Target, the transcriptional repressor NrdR from Cereibacter sphaeroides: MRCPFCGNIDTQVKDSRPAEDHVSIRRRRFCPACGGRFTTYERVQLRDLVVIKSSGKREDFDRTKLERSIRIAMQKRPIEPERIDQMISGIVRRLESLGDTDIPSKVIGEIVMESLARIDTVAYVRFASVYKNFQAADDFDKFVSELRPSAPAEE

Starting design, a 76-residue minibinder: GEEEEEERGRRRIRELKRKAKEVIKKSKSKDKKVRRFKLHVLLFFENAEPMEPFFDMEEIAKRAERLYRELKRLSQ

Structure prediction before any mutation:
């Protein structure tokens, strides 16, 4: 693998171990040309995915953007970081298994909603506050009220 | 182009967030439904920009505009 600091292609793996998400291999690497040290993660990639937004625009699927969206919904929630990582990896694996390279963004959003509903009701409500496009002033309140006994959002 | 539209949407969302917070801060309503709507508006703006994987920011900005207009109406 090419060194990100000096460009030498003959870098060495010094340590490999499973990452905390259970689907990646974390490798510690060393560059003998410049002494640089860096870490790489290996994942299975079944296919390149393309997201089709509601406007019709096509954009490459970016795991980092998905992670950011989920982590903001999960802010200050008492959920182990490893469980959040496992959920994100599970969502990506499910998307890769759909059998089509082009995925409507609505499908991605529904899968995220399903996963959040199982893991944390507050995060689910935060995400839904934008995703569900509540139009009437009391629609959000009705949505929250219907989540009983899971966790009313009146807090 | 597309980048300019995304940036325009983001600027509008941020502007509406500031305006919404000002309206909420000044509102004196004790009505529970108005209070709950204020909560919805605050949650919306906290989570709006992270919706980039799912929506164009101009679409989210349109949703934000609707919420802001309703907020102003209810906060008299």
């Amino acid at each position: 693998m090419r060194c990100p600091f000096c460009g030498n292609i003959d870098t060495q793996v010094k340590d490999s171990r499973p990452a905390e998400d259970h689907v990646s291999i974390r490798r510690r690497r060393f560059c003998p040309a410049c002494g640089g040290r860096f870490t790489t993660y290996e994942r299975v990639q079944l296919r390149d995915l393309v997201v089709i937004k509601s406007s019709g625009k096509r954009e490459d699927f970016d795991r980092t953007k998905l992670e950011r969206s989920i982590r903001i919904a999960m802010q200050k929630r008492p959920i182990e970081p490893e469980r959040i990582d496992q959920m994100i990896s599970g969502i990506v694996r499910r998307l890769e298994s759909l059998g089509d390279t082009d995925i409507p963004s609505k499908v991605i959003g529904e899968i995220v909603m399903e996963s959040l509903a199982r893991i944390d009701t507050v995060a689910y409500v935060r995400f839904a506050s934008v995703y569900k496009n509540f139009q009437a002033a009391d629609d959000f309140d009705k949505f929250v009220s219907e989540l009983r006994p899971s966790a009313p959002a009146e807090e | 182009g597309e980048e300019e539209e995304e940036e325009r949407g983001r600027r509008r969302i941020r502007e509406l967030k500031r305006k919404a917070k000002e309206v909420i801060k000044k509102s004196k309503s004790k009505d529970k439904k108005v209070r709950r709507f204020k909560l919805h508006v605050l949650l919306f703006f906290e989570n709006a920009e992270p919706m980039e994987p799912f929506f164009d920011m101009e679409e989210i900005a349109k949703r934000a505009e609707r919420l802001y207009r309703e907020l102003k109406r209810l906060s008299q």

The site is largely helical, taking in the target's Lys65 to Ala73, Ser105 to Gly109 and Arg126 to Val144, with strands and loops around Lys53 to Asp62 at one side. The binder meets it mainly with helix 2, helix 3 and the loop between them. The structures here are models, so every effect on binding is a prediction, not a measurement.

Changes are always in the binder, and the residues they contact are always the target's. The starting design is the current lead until another displaces it.

## Trial 1

The changes are p.Phe44Ser, p.Asp56Ser, p.Glu59Gln and p.Glu70Asp. Phe44 packs against target Val130, Asp56 and Glu59 hydrogen-bond to Ser55 and Ser54 respectively, and Glu70 touches Ala137. Is this variant worth synthesizing for tighter binding?

Result: No, it is predicted to bind far worse. The model cannot place it reliably, so its contacts are unknown. Losing the aromatic ring is a plausible cause, though not an isolated one.

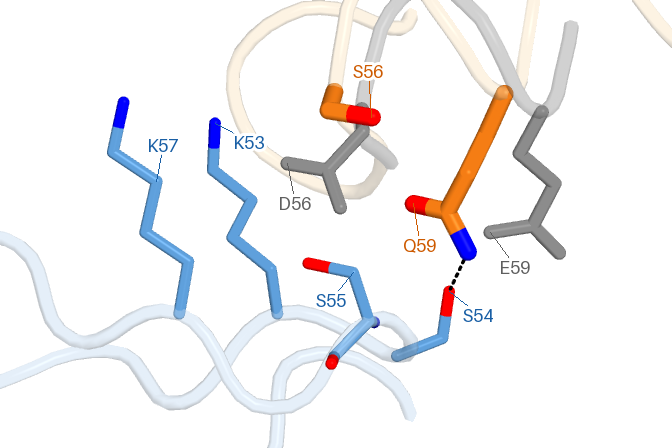
Binder changes p.Asp56Ser and p.Glu59Gln near target Lys53, Ser54, Ser55 and Lys57, with old side chains gray, new ones orange and target residues blue. Dashes in these pictures mark polar contacts in a single prediction; the discussion ignores those that don't recur across predictions.

## Trial 2

Here p.Phe44Leu, in helix 2 against target Val130, joins p.Glu59Asp, in helix 3 and bonded to target Ser54. Is this variant a stronger binder?

Result: No, it is predicted to be much weaker. Both contacts survive, but binder Pro50 loses its hold on target Ser69. The shorter side chains may seat the binder differently.

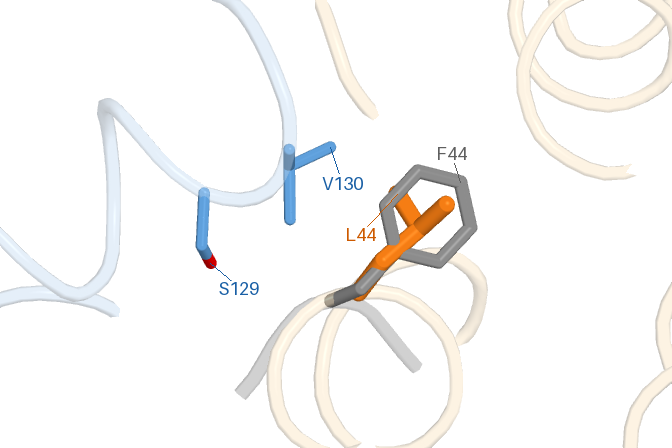
Binder p.Phe44Leu with target Ser129 and Val130.

## Trial 3

On its own, p.Phe44Met replaces the ring on target Val130 with a flexible chain. Which direction does affinity move?

Result: Sharply downward, in the prediction. Met44 packs and forms a backbone hydrogen bond with target Ser129, but leaves Val130. Hydrophobicity alone seems insufficient here.

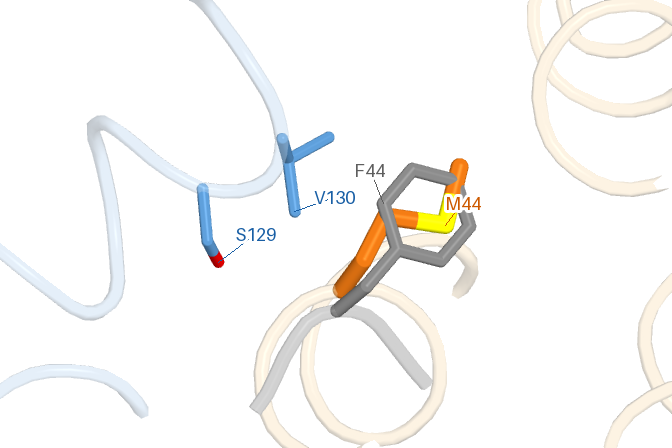
Binder p.Phe44Met with target Ser129 and Val130.

## Trial 4

With p.Phe44Ile, a branched side chain takes the ring's place against target Val130. Is this a poorer binder than the current lead?

Result: Yes, it is modelled as far poorer. Ile44 only grazes target Ser129 and Val130. The substitutions together suggest that this spot needs phenylalanine's broad, flat face.

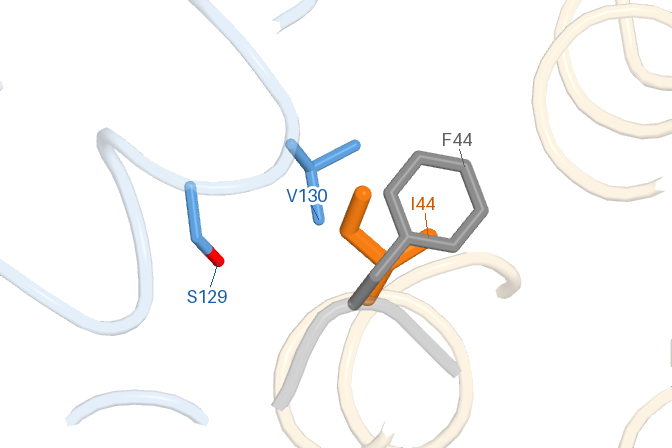
Binder p.Phe44Ile with target Ser129 and Val130.

## Trial 5

This trial combines p.Arg36Lys, p.Glu52Thr, p.Glu59Gln and p.Arg66Met. Arg36 forms salt bridges with target Asp141 and Glu154, and Glu52 with Lys65. Glu52's backbone also bonds to Lys53, while Glu59 and Arg66 hydrogen-bond to Ser54 and Asn133. Does the variant lose or gain affinity?

Result: It loses predicted affinity. Lys36 keeps only Asp141, and the other positions give up their polar bonds. The cost may be spread among them.

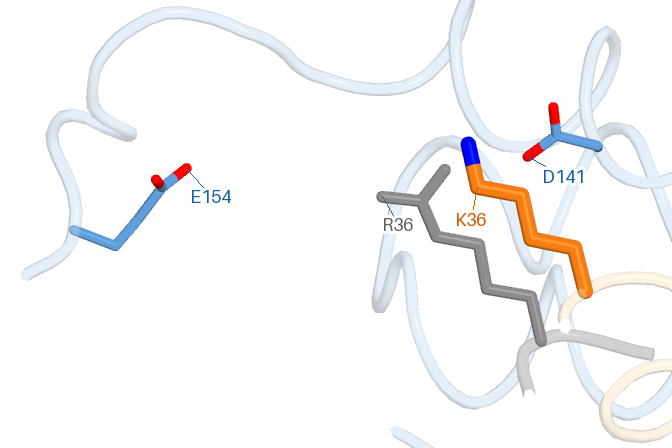
Binder p.Arg36Lys with target Asp141 and Glu154.

## Trial 6

The change p.Arg63Ser shortens a helix 3 residue that hydrogen-bonds to the backbone of target Val130 and lies against Asn133. Is it worth synthesizing?

Result: No, it is expected to bind worse. Ser63 finds hydrogen bonds to target Asn133 and Gln135, but is apparently too short to reach Val130.

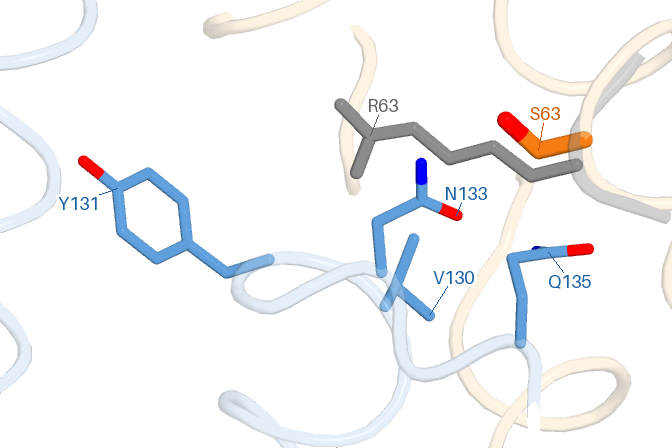
Binder p.Arg63Ser with target Val130, Tyr131, Asn133 and Gln135.

## Trial 7

The changes are p.His40Asn, p.Arg63Phe, p.Leu67Ile and p.Glu70Gln. His40 bonds to the backbone of target Ser129 and packs against Phe134 and Phe140. Arg63 bonds to Val130, Leu67 brushes Phe134, and Glu70 touches Ala137. Is this a stronger binder?

Result: No, it is predicted to be far weaker. The binder shifts, with Asn40, Phe63 and Ile67 all on target Phe140. The backbone bonds to Ser129 and Val130 disappear, which the new packing seemingly cannot offset.

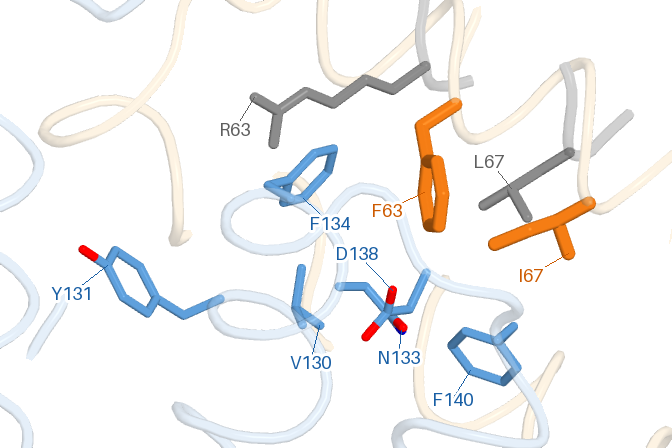
Binder p.Arg63Phe and p.Leu67Ile with target Val130, Tyr131, Asn133, Phe134, Asp138 and Phe140.

## Trial 8

This variant carries p.Arg36Lys, p.Leu43Ser, p.Glu52Trp and p.Glu59Gln. Arg36 pairs with target Asp141 and Glu154, Leu43 packs on Phe140, Glu52 pairs with Lys65, and Glu59 bonds to Ser54. Which way does affinity move?

Result: Steeply downward, as computed. Ser43 bonds to target Ser129 and Gln59 keeps Ser54, but the Glu154 and Lys65 salt bridges go. A bulky, uncharged Trp52 may suit its basic surroundings poorly, though any of the changes could contribute.

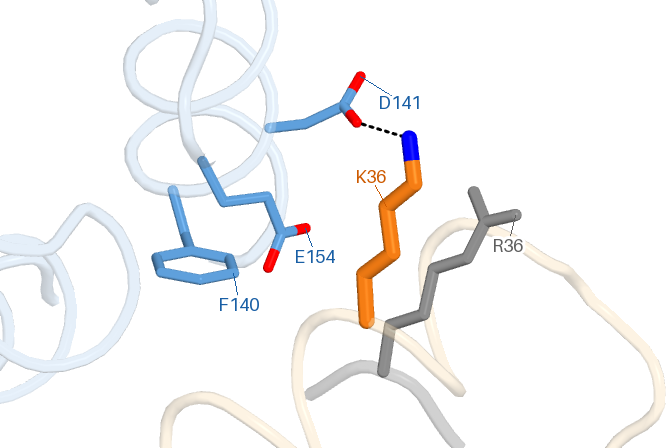
Binder p.Arg36Lys with target Phe140, Asp141 and Glu154.

## Trial 9

In helix 2, p.Leu43Ala trims a residue touching target Phe140, and p.Asn47Met replaces one touching Arg126. Is this a poorer binder than the current lead?

Result: No, it is predicted to be better, and it becomes the current lead. Ala43 makes little contact, while Met47 spreads across target Ile72, Ala73, Arg126 and Phe127. A long nonpolar chain plausibly suits this mostly hydrophobic patch, but neither change is tested alone.

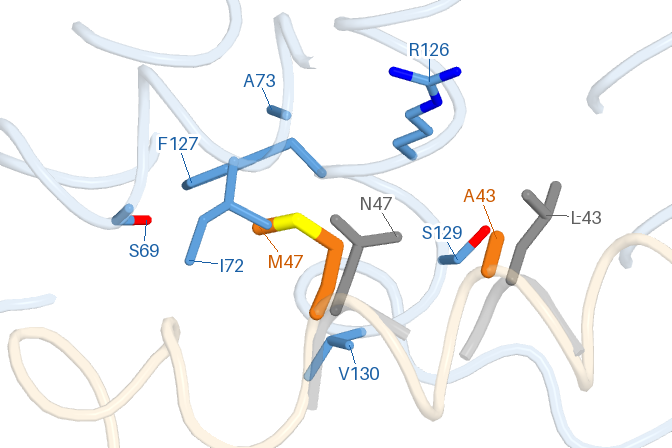
Binder p.Asn47Met and p.Leu43Ala with target Ser69, Ile72, Ala73, Arg126, Phe127, Ser129 and Val130.

## Trial 10

Here p.Glu49Arg accompanies p.Met51Ile. Glu49, in helix 2, just reaches target Arg68, while the loop's Met51 packs against Phe127, Val130 and Tyr131. Is affinity lost or gained?

Result: Predicted affinity is lost. Arg49 puts positive charge beside target Arg68, and Ile51 misses Tyr131. Repulsion, reduced packing or both may be responsible.

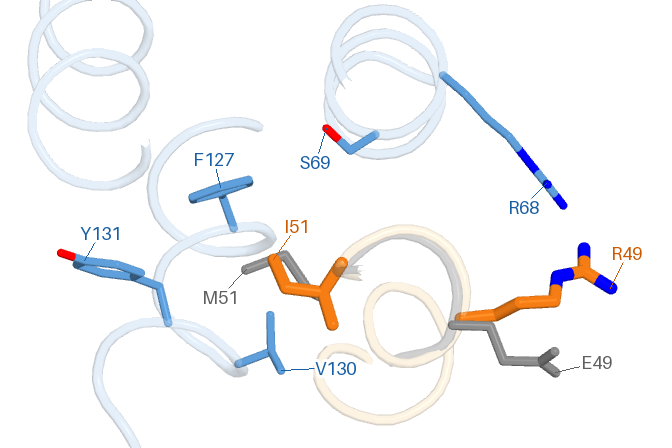
Binder p.Met51Ile and p.Glu49Arg with target Arg68, Ser69, Phe127, Val130 and Tyr131.

## Trial 11

The change is p.His40Leu. In the current lead, His40 hydrogen-bonds to target Ser129 and the Phe134 backbone, packing against both and Phe140. Is the variant worth synthesizing?

Result: Yes, it is predicted to bind better, and it becomes the current lead. Leu40 keeps that packing without the hydrogen bonds, and binder Phe44 gains a backbone bond to target Ser129. The two target phenylalanines likely prefer a nonpolar neighbor.

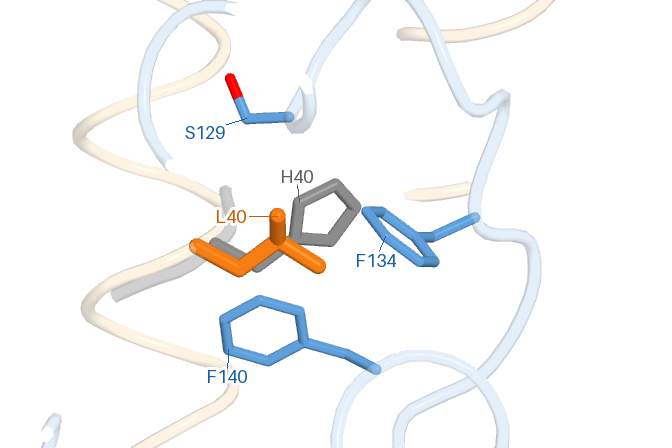
Binder p.His40Leu with target Ser129, Phe134 and Phe140.

## Trial 12

This trial pairs p.Glu52Tyr with p.Arg63His, at the salt bridge to target Lys65 and the hydrogen bond to the Val130 backbone. Is this a stronger binder?

Result: No, it is modelled as much weaker. Tyr52 bonds to target Glu59 and His63 to the Phe134 backbone. These seem poor replacements for the original interactions, both of which are lost.

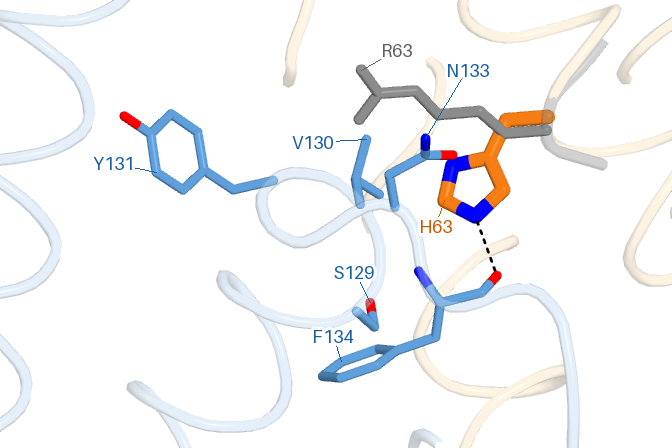
Binder p.Arg63His with target Ser129, Val130, Tyr131, Asn133 and Phe134.

## Trial 13

In the loop, p.Pro50Ala replaces a residue that touches target Ile72 and bonds through its backbone to Ser69. Which direction does affinity move?

Result: Predicted affinity stays about level, so the current lead stands. Ala50 retains both contacts, suggesting that the proline ring is dispensable.

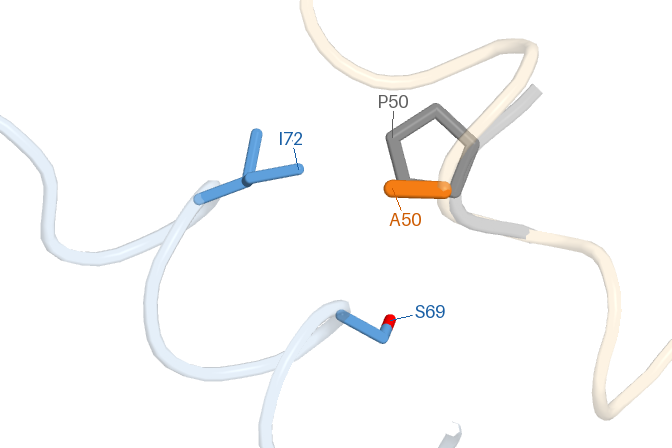
Binder p.Pro50Ala with target Ser69 and Ile72.

## Trial 14

With p.Arg63Gln, a neutral amide replaces the arginine that bonds to target Val130 and touches Asn133. Is this a poorer binder?

Result: No, it is predicted to be about equivalent, and is not adopted. Gln63 preserves both contacts, so reach and hydrogen bonding appear to matter more than charge. Binder Glu52 loses its salt bridge to target Lys65 without evident cost.

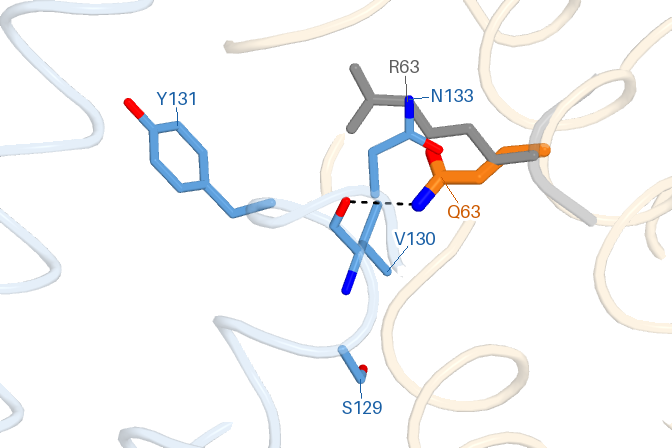
Binder p.Arg63Gln with target Ser129, Val130, Tyr131 and Asn133.

## Trial 15

The changes are p.Leu39Phe, p.Phe54Tyr, p.Asp56Glu and p.Glu70Asp. Leu39 touches target Glu155, and Phe54 nestles among Leu66, Ile108, Gly109, Val112 and Phe127. Asp56 bonds to Ser55, and Glu70 to the Ala137 backbone. Does the variant lose or gain affinity?

Result: Neither, to any clear degree in the prediction, and the current lead stays. Phe39 moves to target Val125, Tyr54 adds a bond to Ser69, Glu56 keeps Ser55, and Asp70 loses Ala137. Gains and losses may cancel.

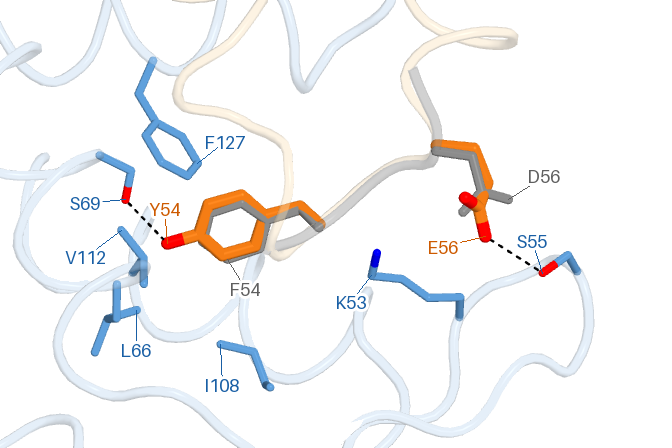
Binder p.Phe54Tyr and p.Asp56Glu with target Lys53, Ser55, Leu66, Ser69, Ile108, Val112 and Phe127.

## Trial 16

The change p.Lys32Arg alters a helix 2 residue with no lasting target contact. Is it worth synthesizing?

Result: Probably not; predicted binding looks unchanged, and the current lead remains. Arg32 forms a salt bridge with target Asp141, which may add little because binder Arg36 already pairs with that acid.

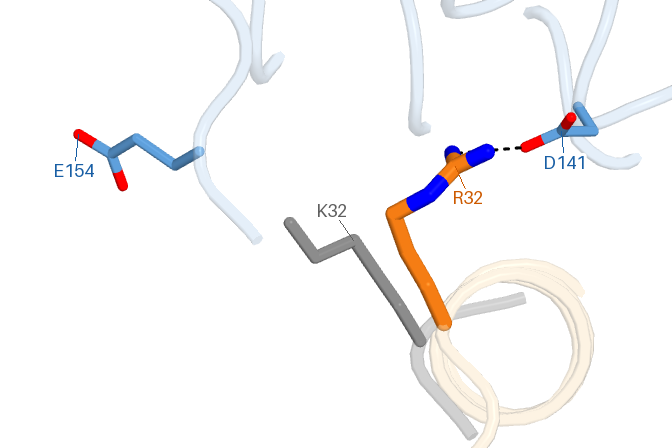
Binder p.Lys32Arg with target Asp141 and Glu154.

## Trial 17

Here p.Leu40Gly removes the side chain against target Ser129, Phe134 and Phe140, while p.Ala43Tyr enlarges the one against Arg126. Is this a stronger binder?

Result: No, it is expected to bind about as well, and is not kept. Gly40 makes hardly any contact, but Tyr43 packs against target Val125 and Arg126, perhaps compensating.

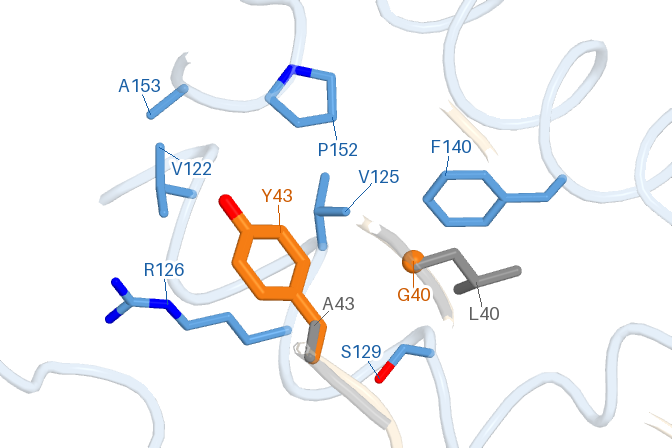
Binder p.Ala43Tyr and p.Leu40Gly with target Val122, Val125, Arg126, Ser129, Phe140, Pro152 and Ala153.

## Trial 18

This variant has p.Phe37Glu, p.Leu40Val, p.Glu52Lys and p.Leu67Gln. Phe37 covers target Ala136 and Ala137, Leu40 meets Ser129, Phe134 and Phe140, Glu52 pairs with Lys65, and Leu67 skims Phe134. Which way does affinity move?

Result: Far downward, by prediction. Glu37 and Gln67 bond to the target backbone, but Val40 retains only Phe140, and Lys52 sits near target Lys53 and Lys65. Repulsion and thinner packing are both plausible causes.

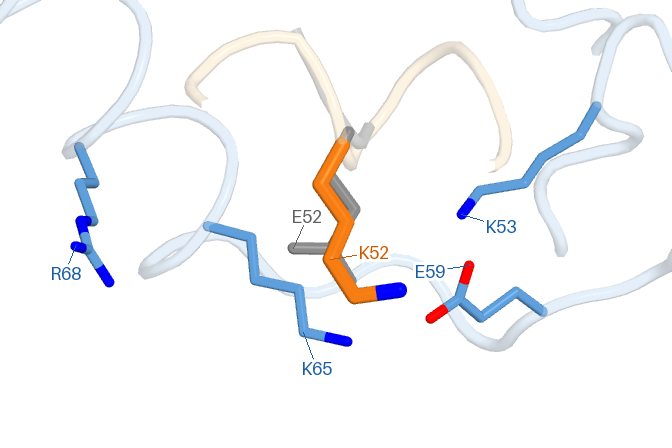
Binder p.Glu52Lys with target Lys53, Glu59, Lys65 and Arg68.

## Trial 19

The loop changes p.Glu52Asp, p.Pro53Leu and p.Phe54Leu come with p.Arg63Gln. Glu52 and Pro53 contact target Lys65, Phe54 fills the pocket by Leu66, Ile108 and Phe127, and Arg63 bonds to Val130. Is this a poorer binder than the current lead?

Result: No, it is predicted to be better, and it becomes the current lead. Asp52 pairs with target Arg68, Leu53 packs against Phe61, Lys65 and Leu66, and Leu54 meets Ser105, Ile108, Phe127 and Tyr131. Gln63 keeps its bond. Since p.Arg63Gln alone is neutral, the gain likely comes from the loop, though its changes cannot be separated.

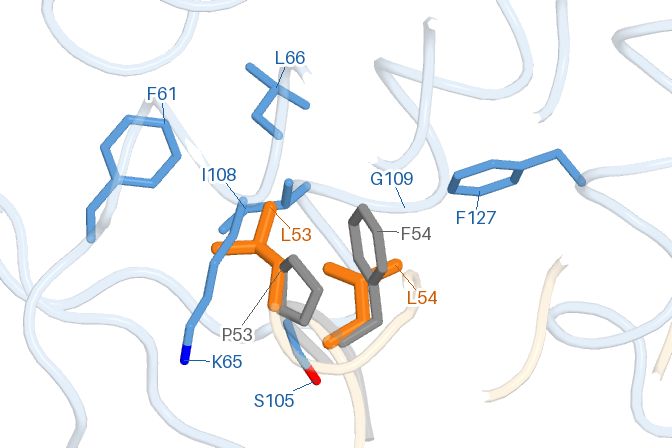
Binder p.Phe54Leu and p.Pro53Leu with target Phe61, Lys65, Leu66, Ser105, Ile108, Gly109 and Phe127.

## The final design

The best design carries p.His40Leu, p.Leu43Ala, p.Asn47Met, p.Glu52Asp, p.Pro53Leu, p.Phe54Leu and p.Arg63Gln. It is predicted to bind far better than the starting design, with a confidently modelled interface.

Final sequence: GEEEEEERGRRRIRELKRKAKEVIKKSKSKDKKVRRFKLLVLAFFEMAEPMDLLFDMEEIAKQAERLYRELKRLSQ

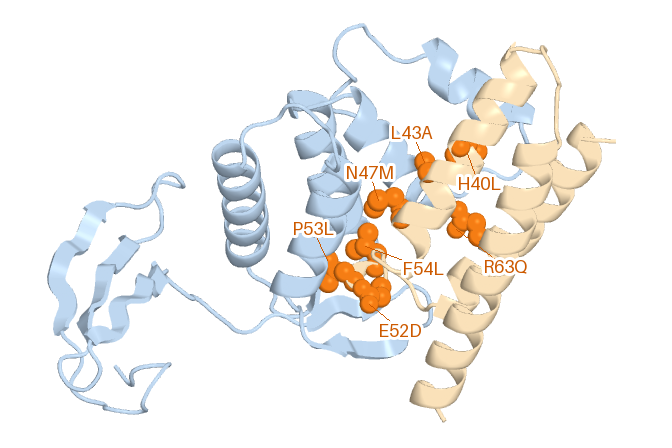
The whole final complex, with the target pale blue, the binder pale orange and side chains that differ from the start as orange spheres.

## What this target wants

The predictions favor a hydrophobic core built from binder helix 2 and the following loop. They support phenylalanine at position 44 against target Val130, and leucine at 40 against Phe134 and Phe140, although glycine there is tolerated alongside Tyr43. With less certainty, because the changes come in groups, they favor methionine at 47 beside a small residue at 43, methionine at 51, and leucines at 53 and 54 over the target's Phe61, Leu66, Ile108 and Phe127.

Around that core, they favor an acid at binder position 52, facing target Lys65 and Arg68, and glutamine or arginine at 63 to reach the Val130 backbone. Choices to avoid are smaller or aliphatic residues at 44 and serine at 63. On evidence from combined changes only, the predictions also disfavor rings at 52 or 63 and positive charge at 49 or 52.